# Reading a Helical Surface: Nanobody Variants Against a Four Helix Bundle

The target is a four helix bundle protein from Bacteroidota, and the sequence shown may be only one domain of it. The binder is a nanobody, a small single-domain antibody that makes contact through three loops (CDR1, CDR2 and CDR3) and, in this case, through part of its framework as well. Every structure and every outcome below was computed by a prediction model; nothing was measured at the bench, so whether any of these designs really binds is unknown.

Target sequence: MYTYNFEKLEIWQLSKNLTVMIYNTTKDFPDSEKFGITNQLRRAAVSIPTNIAEGVNKTSEKERSRYLQIAYGSSMEVISLLLISNELNYIYSEDLEKCRIIINEISNKINAYNRKLNTHSKS

Starting nanobody sequence: EVQLVESGGGQVETGGSLRLSCQASGSTSSILLMAWFRQRPGKEREFVATIISISGSITYGSSVKGRFTISRDNAKSTVYLQMNSLKPEDTAVYYCYALLENPESWGQGTQVTVSS

This is the structural model for those sequences.
């Protein structure tokens, strides 16, 4: 039974779970948002694990960093849209906080990697 | 599949302390993070504290930061919540939460009552 390397990464597992949570949470969003905030949230959420998986398979640190930066940006987009969704009463605070916990870990890990890479690149 | 059992709740006076425990059993290696949530009377369940399984990263809710401490004992598959300087507004049912690869798990909850 073959498993890809990205499947073993905690950050990928967290981002996959976040994506599933977003799909489940947005099922209850108003139909008027189907092509609005619902669509935007789902696209941003899916982008996180896909870019982590793509980046981790690159041999170049520069390419790896590029994909991880996209994942970071998408994670910021997700939390921004979730905060707006909470203000619009589309989601409960419990669901927002579950997602925030996951996004915080993902973003911190990517930031730490990029800081380390930028330091080494300058030397 | 993971089962979570909370313990350590009870009644305490304002300013007192309690220590909650959450023991996980079953497929505990699949746990990505463990957290405490609480539900105050008439309110939504709210985040209290979390610890990420591998990294050990810890985050607290703003209302409890500085007063509560989350910790773990991996050998016992147990997460603790040390609650100090308790206030009447900390009165709630405290729930243990585990995010797994599939799906999440909740404990049954333990009541904490802080008298004035």
């Amino acid at each position: 039974m073959y498993t890809y390397n990205f499947e073993k990464l905690e950050i990928w597992q967290l981002s996959k779970n976040l994506t599933v949570m977003i799909y489940n949470t947005t099922k209850d969003f108003p139909d008027s948002e189907k092509f609005g905030i619902t669509n935007q949230l789902r696209r941003a959420a899916v982008s996180i694990p896909t870019n982590i998986a793509e980046g981790v398979n690159k041999t170049s640190e520069k390419e790896r960093s590029r994909y991880l930066q996209i994942a970071y940006g998408s994670s910021m987009e997700v939390i921004s849209l979730l905060l707006i969704s909470n203000e619009l009463n589309y989601i409960y605070s419990e669901d927002l906080e579950k997602c925030r916990i996951i996004i915080n870990e993902i973003s911190n890990k990517i930031n730490a990697y990029n800081r380390k890479l930028n330091t080494h690149s300058k030397s | 599949e993971v089962q979570l059992v909370e313990s350590g709740g009870g009644q305490v006076e304002t300013g007192g302390s309690l220590r909650l425990s959450c023991q996980a059993s079953g497929s505990t290696s699949s746990i990505l993070l463990m957290a405490w949530f609480r539900q105050r009377p008439g309110k939504e369940r709210e985040f209290v504290a979390t610890i990420i399984s591998i990294s050990g990263s810890i985050t607290y809710g703003s209302s409890v930061k500085g007063r509560f401490t989350i910790s773990r004992d991996n050998a016992k598959s147990t997460v603790y919540l040390q609650m100090n300087s308790l206030k009447p507004e900390d009165t709630a049912v405290y729930y243990c939460y585990a995010l797994l690869e599939n799906p999440e798990s909740w404990g049954q909850g333990t009541q904490v009552t802080v008298s004035s």

Residues are numbered sequentially along each chain, so the nanobody numbers do not follow an antibody numbering scheme.

The site poses a mixed chemical problem. It lies mostly on helices, where greasy target residues (L14, M21, I101, I102) sit among charged and polar ones (E10, Q13, K16, N17, E94, E97, K98, N104, E105). A binder must cover the greasy patches without stranding the charges around them.

In the starting model, the nanobody's framework handled one side of the site. R45 formed a salt bridge with the target's E94, F47 lay against E97 and I101, and F37 and W106 rested on E94 and K98. E44 hydrogen-bonded to the backbone of S93. In CDR2, S55 and S57 hydrogen-bonded to the target's E105. In CDR3, E104 paired with the target's K98, and Y97 covered the same lysine. The variants below mostly altered the CDRs, and each is compared with the best design so far.

## L33→F, I52→F and E101→I

This variant carried a mutation in each of the three CDRs: L33→F in CDR1, I52→F in CDR2 and E101→I in CDR3. It came out ahead in the prediction and became the best design so far.

L33 had only grazed the target's L14, I101 and I102; F33 settled firmly against I101 and I102. I52 had touched E105 alone, whereas F52 also reached L14 and I101. At position 101, the nanobody's glutamate had rested on the target's Q13. The isoleucine kept that contact, and its backbone hydrogen-bonded to K16. The backbone hydrogen bond from I54 to the target's E10 was lost. Larger aromatic side chains probably covered more of the greasy surface, but the mutations came together, so their shares of the gain cannot be separated.

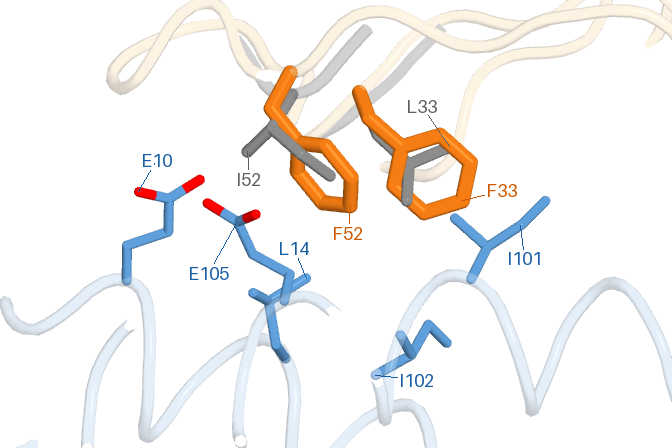
Close-up of L33→F and I52→F, with the old side chains in gray, the new ones in orange and target residues E10, L14, I101, I102 and E105 in blue. Throughout, dashed lines are the polar contacts of just the one model drawn; a bond that most other predictions lack is treated as absent in the text.

## F52→L and T59→I

Both mutations were in CDR2, one at the newly placed F52 and the other at T59. The variant fell far behind in the prediction, and the best design so far was kept.

L52 held its contact with the target's E105 but lost L14 and I101. I59 lay against N104, which T59 had only brushed, and the nanobody's L32 lost its contact with Q13. The smaller, non-aromatic leucine may have left greasy surface uncovered, though T59→I could have contributed to the loss.

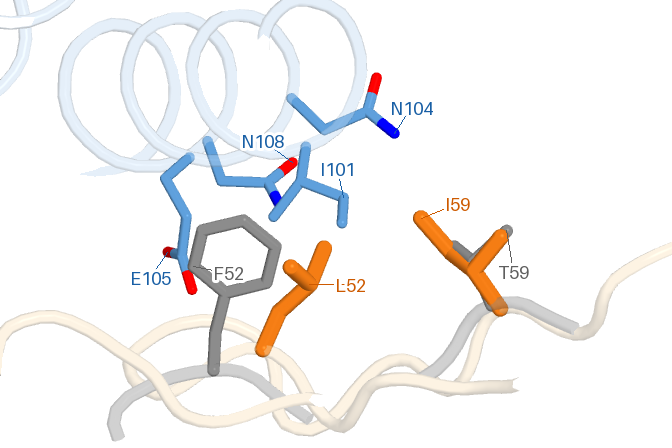
Close-up of F52→L and T59→I, with the old binder laid onto the new pose and target residues I101, N104, E105 and N108 drawn.

## F52→A

Here F52→A stood alone, which makes this a cleaner test of the position. The predicted loss was again large, and F52 stayed.

Alanine kept no more than a glancing touch on the target's E105. Neighbors partly compensated: F33 gained contact with L14, and F37 with I101. The backbone hydrogen bond from the nanobody's I101 to K16 disappeared. The likely reason is size, since alanine is too small to replace the surface that phenylalanine covered.

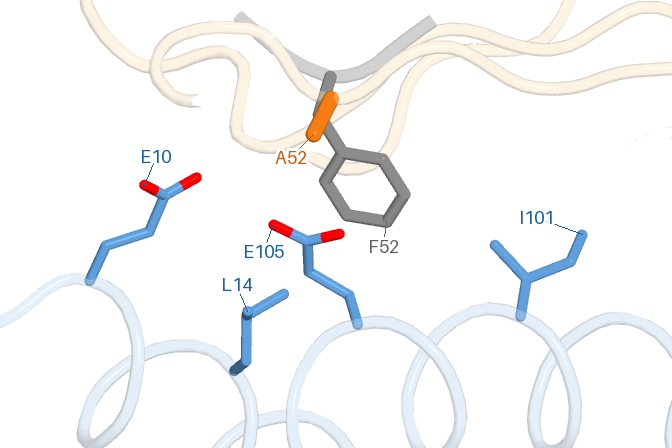
Close-up of F52→A, with target residues E10, L14, I101 and E105.

## L32→F and L100→A

This variant paired a larger side chain in CDR1, L32→F, with a smaller one in CDR3, L100→A. It was a predicted gain, and both mutations were carried forward into the best design so far.

L32 had rested on the target's Q13 and L14; F32 kept both and added E10. Residue 100 only grazed N17, before and after. There were costs elsewhere: I54 loosened from E10, L99 from N17, and the nanobody's I101 from Q13. The broader reach of the aromatic ring at 32 may have outweighed them, but the pairing leaves open what L100→A contributed.

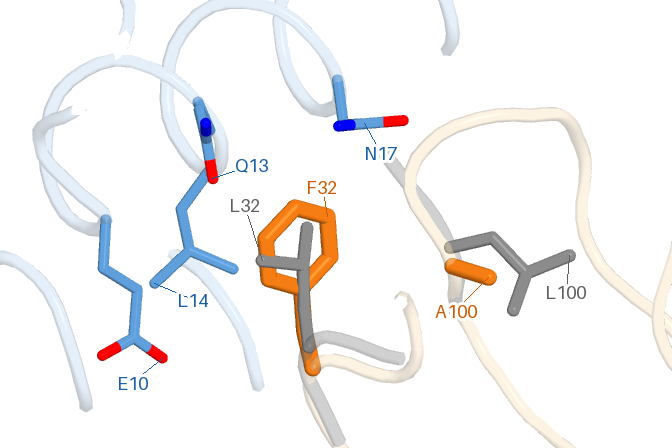
Close-up of L32→F and L100→A, with target residues E10, Q13, L14 and N17.

## S57→N and Y97→W

One mutation was in CDR2, S57→N, and the other in CDR3, Y97→W. The prediction placed this variant far behind, so neither was kept.

The contacts do not explain why. N57 still hydrogen-bonded to the target's E105, as S57 had, and W97 still lay against K98. There were even additions: L99 regained N17, and the backbone of A100 hydrogen-bonded to that same residue. Tryptophan is bulkier than tyrosine, but nothing in the model shows that its size was the problem.

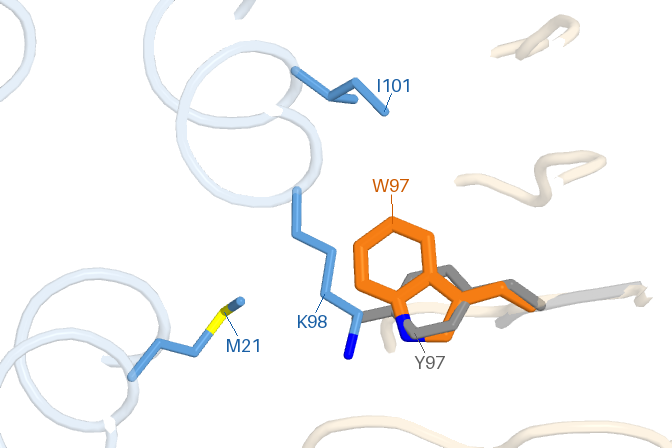
Close-up of Y97→W, with target residues M21, K98 and I101.

## S30→T, F33→L and N102→Q

This variant combined S30→T and F33→L in CDR1 with N102→Q in CDR3. It was a large predicted loss, and the best design so far stood.

Positions 30 and 102 had no lasting contact with the target before or after. L33 kept the target's I101 but gave up I102, while F52 lost I101. I54 regained E10. Less greasy coverage around the two isoleucines is a plausible contributor, although the two mutations away from the interface cannot be ruled out.

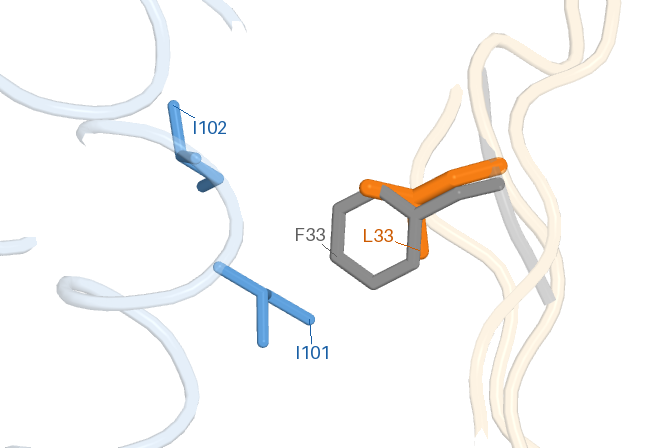
Close-up of F33→L, with target residues I101 and I102.

## F32→L and Y97→I

The CDR1 mutation F32→L returned leucine to position 32, and Y97→I replaced the CDR3 tyrosine. This variant, too, came out far behind in the prediction.

L32 gave up the target's E10 but held Q13 and L14 and added N17. I97 still covered K98, and I54 regained E10. With most contacts preserved, the model offers no clear reason for so large a loss, nor does it say which mutation mattered more.

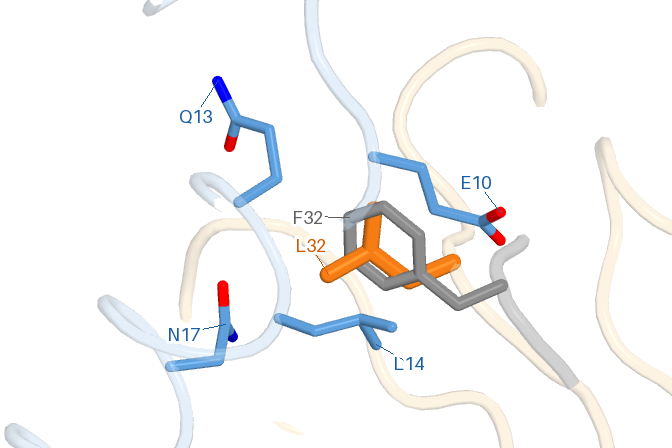
Close-up of F32→L, with target residues E10, Q13, L14 and N17.

## F33→Y, F52→L and A100→M

Each CDR was changed once: F33→Y in CDR1, F52→L in CDR2 and A100→M in CDR3. A large predicted loss followed, and the three mutations were dropped.

Y33 looked good on paper, keeping the target's I101 and I102 and adding a side-chain hydrogen bond to the backbone of K98. M100, like A100, only skimmed N17. L52, however, again lost L14 and I101 and held only E105. That shrinkage at 52 is the most visible deficit, though the variant does not isolate it.

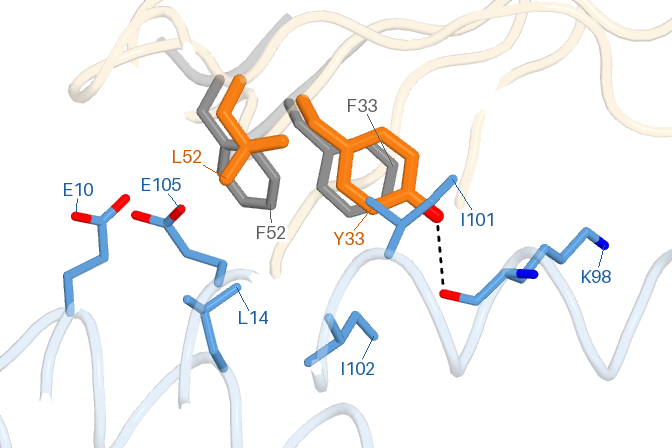
Close-up of F33→Y and F52→L, with target residues E10, L14, K98, I101, I102 and E105.

## F52→Y, S57→A and I101→P

CDR2 took F52→Y and S57→A, while CDR3 took I101→P. In the prediction, this variant trailed the best design so far by a wide margin.

Y52 stayed against the target's I101 and E105 and hydrogen-bonded to the backbone of I101, but it lost L14. A57 cannot hydrogen-bond through its side chain, so the link from S57 to E105 vanished; the one from S55 went as well. P101 made only slight contact with the target, much as the nanobody's I101 had. Leaving the charged E105 without its serine partners may have hurt, but the three mutations were not tested separately.

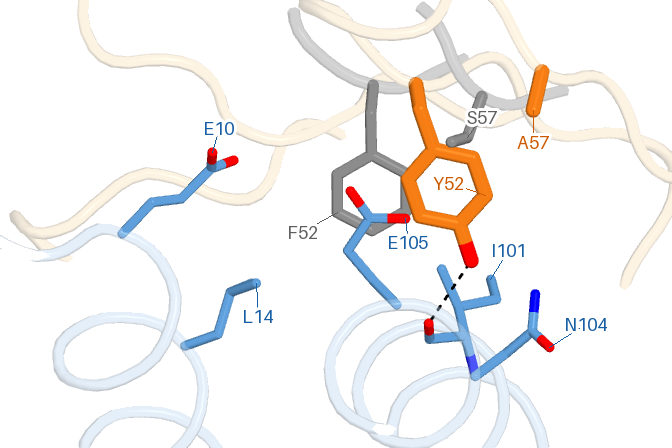
Close-up of F52→Y and S57→A, with target residues E10, L14, I101, N104 and E105.

## S29→D

This single mutation placed a negative charge in CDR1. The outcome was level with the best design so far, which was therefore left unchanged.

Neither S29 nor D29 had a lasting contact with the target. A residue outside the interface would be expected to have little direct influence, and the prediction agrees.

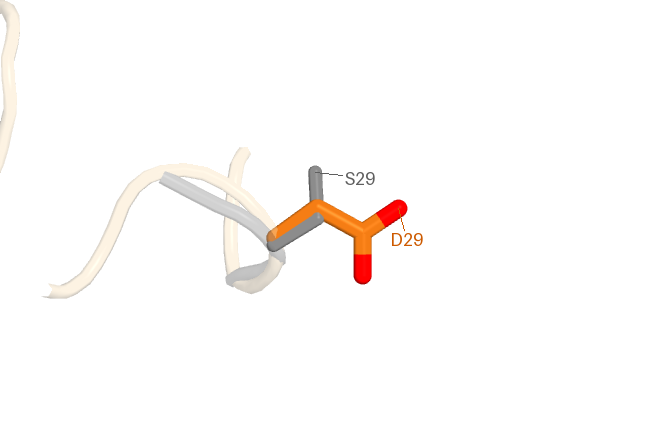
Close-up of S29→D, where no target residue is close enough to be drawn.

## I54→W and Y97→S

A large aromatic entered CDR2 through I54→W, while Y97→S took one out of CDR3. The variant was far behind in the prediction.

W54 lay firmly against the target's E10, which I54 had only grazed, but F32 lost its hold on that residue. S97 no longer touched K98. L99 moved onto K98 and away from I102, and the nanobody's E104 came close to the target's E94, where like charges repel. Small, polar serine could not replace the cover tyrosine gave K98, which may be part of the reason.

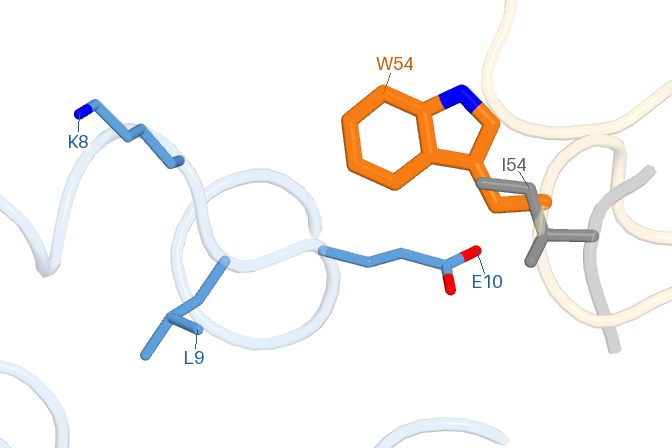
Close-up of I54→W, with target residues K8, L9 and E10.

## F32→L, F33→L and I54→E

Two CDR1 phenylalanines were changed back to leucine, F32→L and F33→L, alongside I54→E in CDR2. The result was roughly even with the best design so far, and the mutations were not adopted.

L32 lost the target's E10 but held Q13 and L14. L33 was reduced to grazing I101 and I102, and F52 lost I101. E54 had mixed effects: it gained a salt bridge with K109 and a backbone hydrogen bond to E10, yet put its negative charge near that of E10. F37, L99 and the nanobody's I101 also gained contacts, with K98, N17 and Q13 respectively. New polar contacts may have offset the lost greasy ones. This matters for earlier variants, because it shows that leucine at 32 or 33 need not be costly in every context.

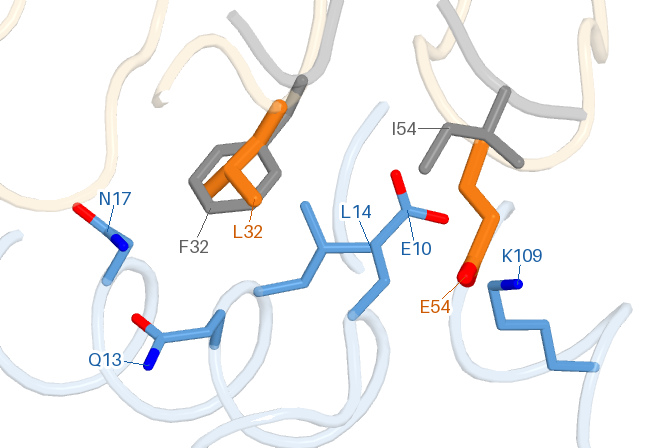
Close-up of F32→L and I54→E, with target residues E10, Q13, L14, N17 and K109.

## M34→T

M34→T was a lone CDR1 mutation, swapping a greasy side chain for a smaller polar one. It made little difference to the prediction, and M34 was retained.

Residue 34 had no lasting contact with the target in either form. L99 gained contact with the target's N17 and M21, but this brought no clear predicted benefit.

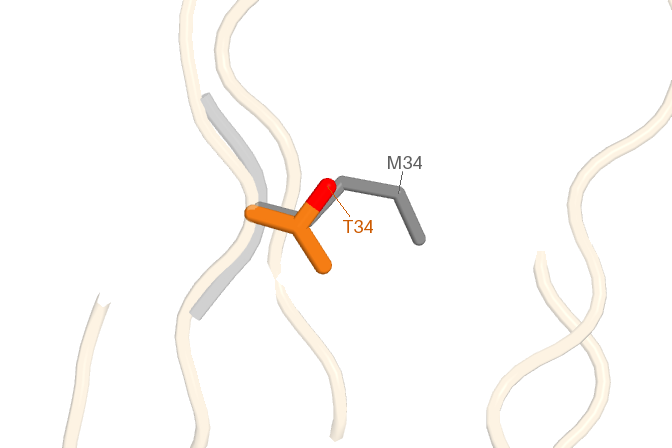
Close-up of M34→T, where no target residue is close enough to be drawn.

## F33→L, F52→W and S55→L

This variant joined F33→L in CDR1 to F52→W and S55→L in CDR2. It was far behind in the prediction, and the model could not place the nanobody on the target reliably.

Without a trustworthy pose, the new contacts cannot be described. What was at stake is known: F33 on the target's I101 and I102, F52 on L14, I101 and E105, and the S55 hydrogen bond to E105. Leucine cannot make that side-chain hydrogen bond, but the collapse cannot be pinned on any one mutation.

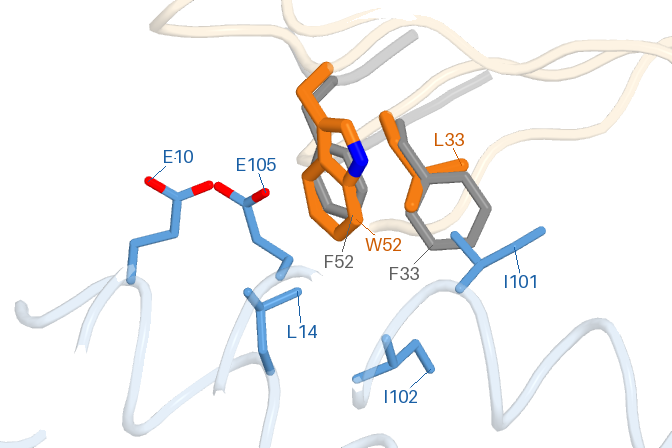
Close-up of F33→L and F52→W, with target residues E10, L14, I101, I102 and E105.

## F33→L, S57→H and E104→G

All three CDRs were altered, with F33→L, S57→H and E104→G. Once more the predicted loss was large and the modelled placement too uncertain to interpret.

In the best design so far, S57 hydrogen-bonded to the target's E105 and E104 formed a salt bridge with K98. Glycine has no charge with which to pair with that lysine, so a lost salt bridge is a reasonable suspect, but not an isolated one.

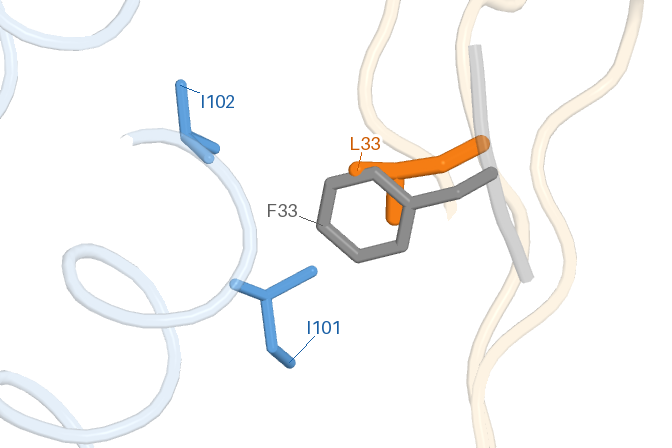
Close-up of F33→L, with target residues I101 and I102.

## P103→G

This mutation in CDR3 replaced rigid proline with glycine, which has no side chain. It came out ahead in the prediction and was carried forward as the best design so far.

P103 had no lasting contact with the target, and G103 only grazed N17. The more notable change was nearby, where the backbone of the nanobody's I101 again hydrogen-bonded to K16. Glycine's greater flexibility may have let the loop settle better. Because the mutation was made alone, the predicted gain belongs to it.

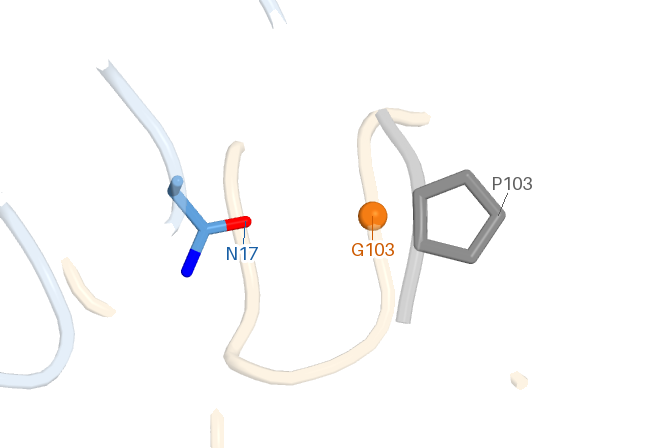
Close-up of P103→G, with target residue N17.

## S57→D

S57→D, made alone, put a negative charge in CDR2 at a position facing the target's E105. The prediction barely separated it from the best design so far, and S57 was kept.

S57 had hydrogen-bonded to E105. D57 lay close to that residue with a like charge, which is unfavorable, but hydrogen-bonded to N108 instead. The new bond may have roughly balanced the repulsion.

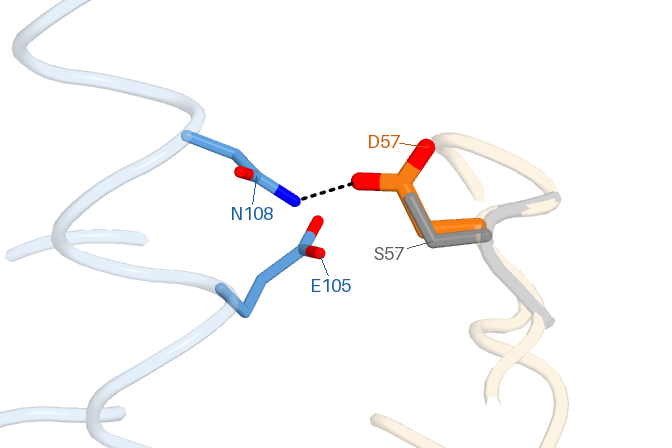
Close-up of S57→D, with target residues E105 and N108.

## The overall best design

The best design overall was the one completed by P103→G. Relative to the start it carried L32→F, L33→F, I52→F, L100→A, E101→I and P103→G, and it was predicted to be far better than the starting nanobody, with a confidently modelled interface.

Final nanobody sequence: EVQLVESGGGQVETGGSLRLSCQASGSTSSIFFMAWFRQRPGKEREFVATIFSISGSITYGSSVKGRFTISRDNAKSTVYLQMNSLKPEDTAVYYCYALAINGESWGQGTQVTVSS

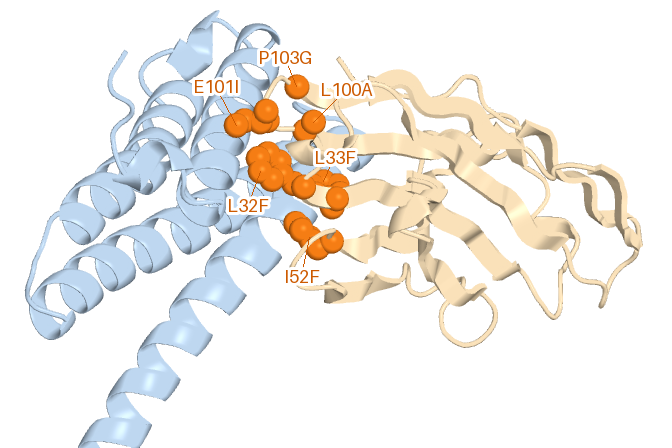
The whole final complex, with the target in pale blue, the binder in pale orange and the side chains that differ from the start shown as orange spheres.

## What this target wants from a binder

The predictions favor a greasy, aromatic center with polar partners around it. Position 52 is the clearest case. Phenylalanine there spans the target's L14, I101 and E105, and trimming it to alanine alone was very costly. Leucine, tyrosine and tryptophan also appeared only in variants that fell far behind, though always with other mutations.

In CDR1, positions 32 and 33 call for large greasy side chains, facing the target's E10, Q13 and L14 and its I101 and I102 respectively. Phenylalanine was carried forward at both, but its advantage over leucine remains unsettled, since one variant with both leucines held level.

Around E105, small hydrogen-bonding side chains suit positions 55 and 57. Serine was kept at both, and aspartate at 57 was tolerated; replacements that cannot hydrogen-bond, alanine at 57 and leucine at 55, appeared only in losing combinations.

In CDR3, tyrosine at 97 is the safest choice over the target's K98. Tryptophan, isoleucine and serine each featured in a large predicted loss, none of them alone. A negative charge at 104 suits that same lysine, isoleucine at 101 can reach Q13 and K16, and glycine at 103 is favored on its own evidence.

The framework contacts, above all R45 with the target's E94 and F47 over E97 and I101, were never varied, so they are best preserved rather than assumed essential. What to avoid is shrinking residue 52, stripping away the partners of E105 and K98, and expecting much from positions such as 29 and 34, which do not touch the target.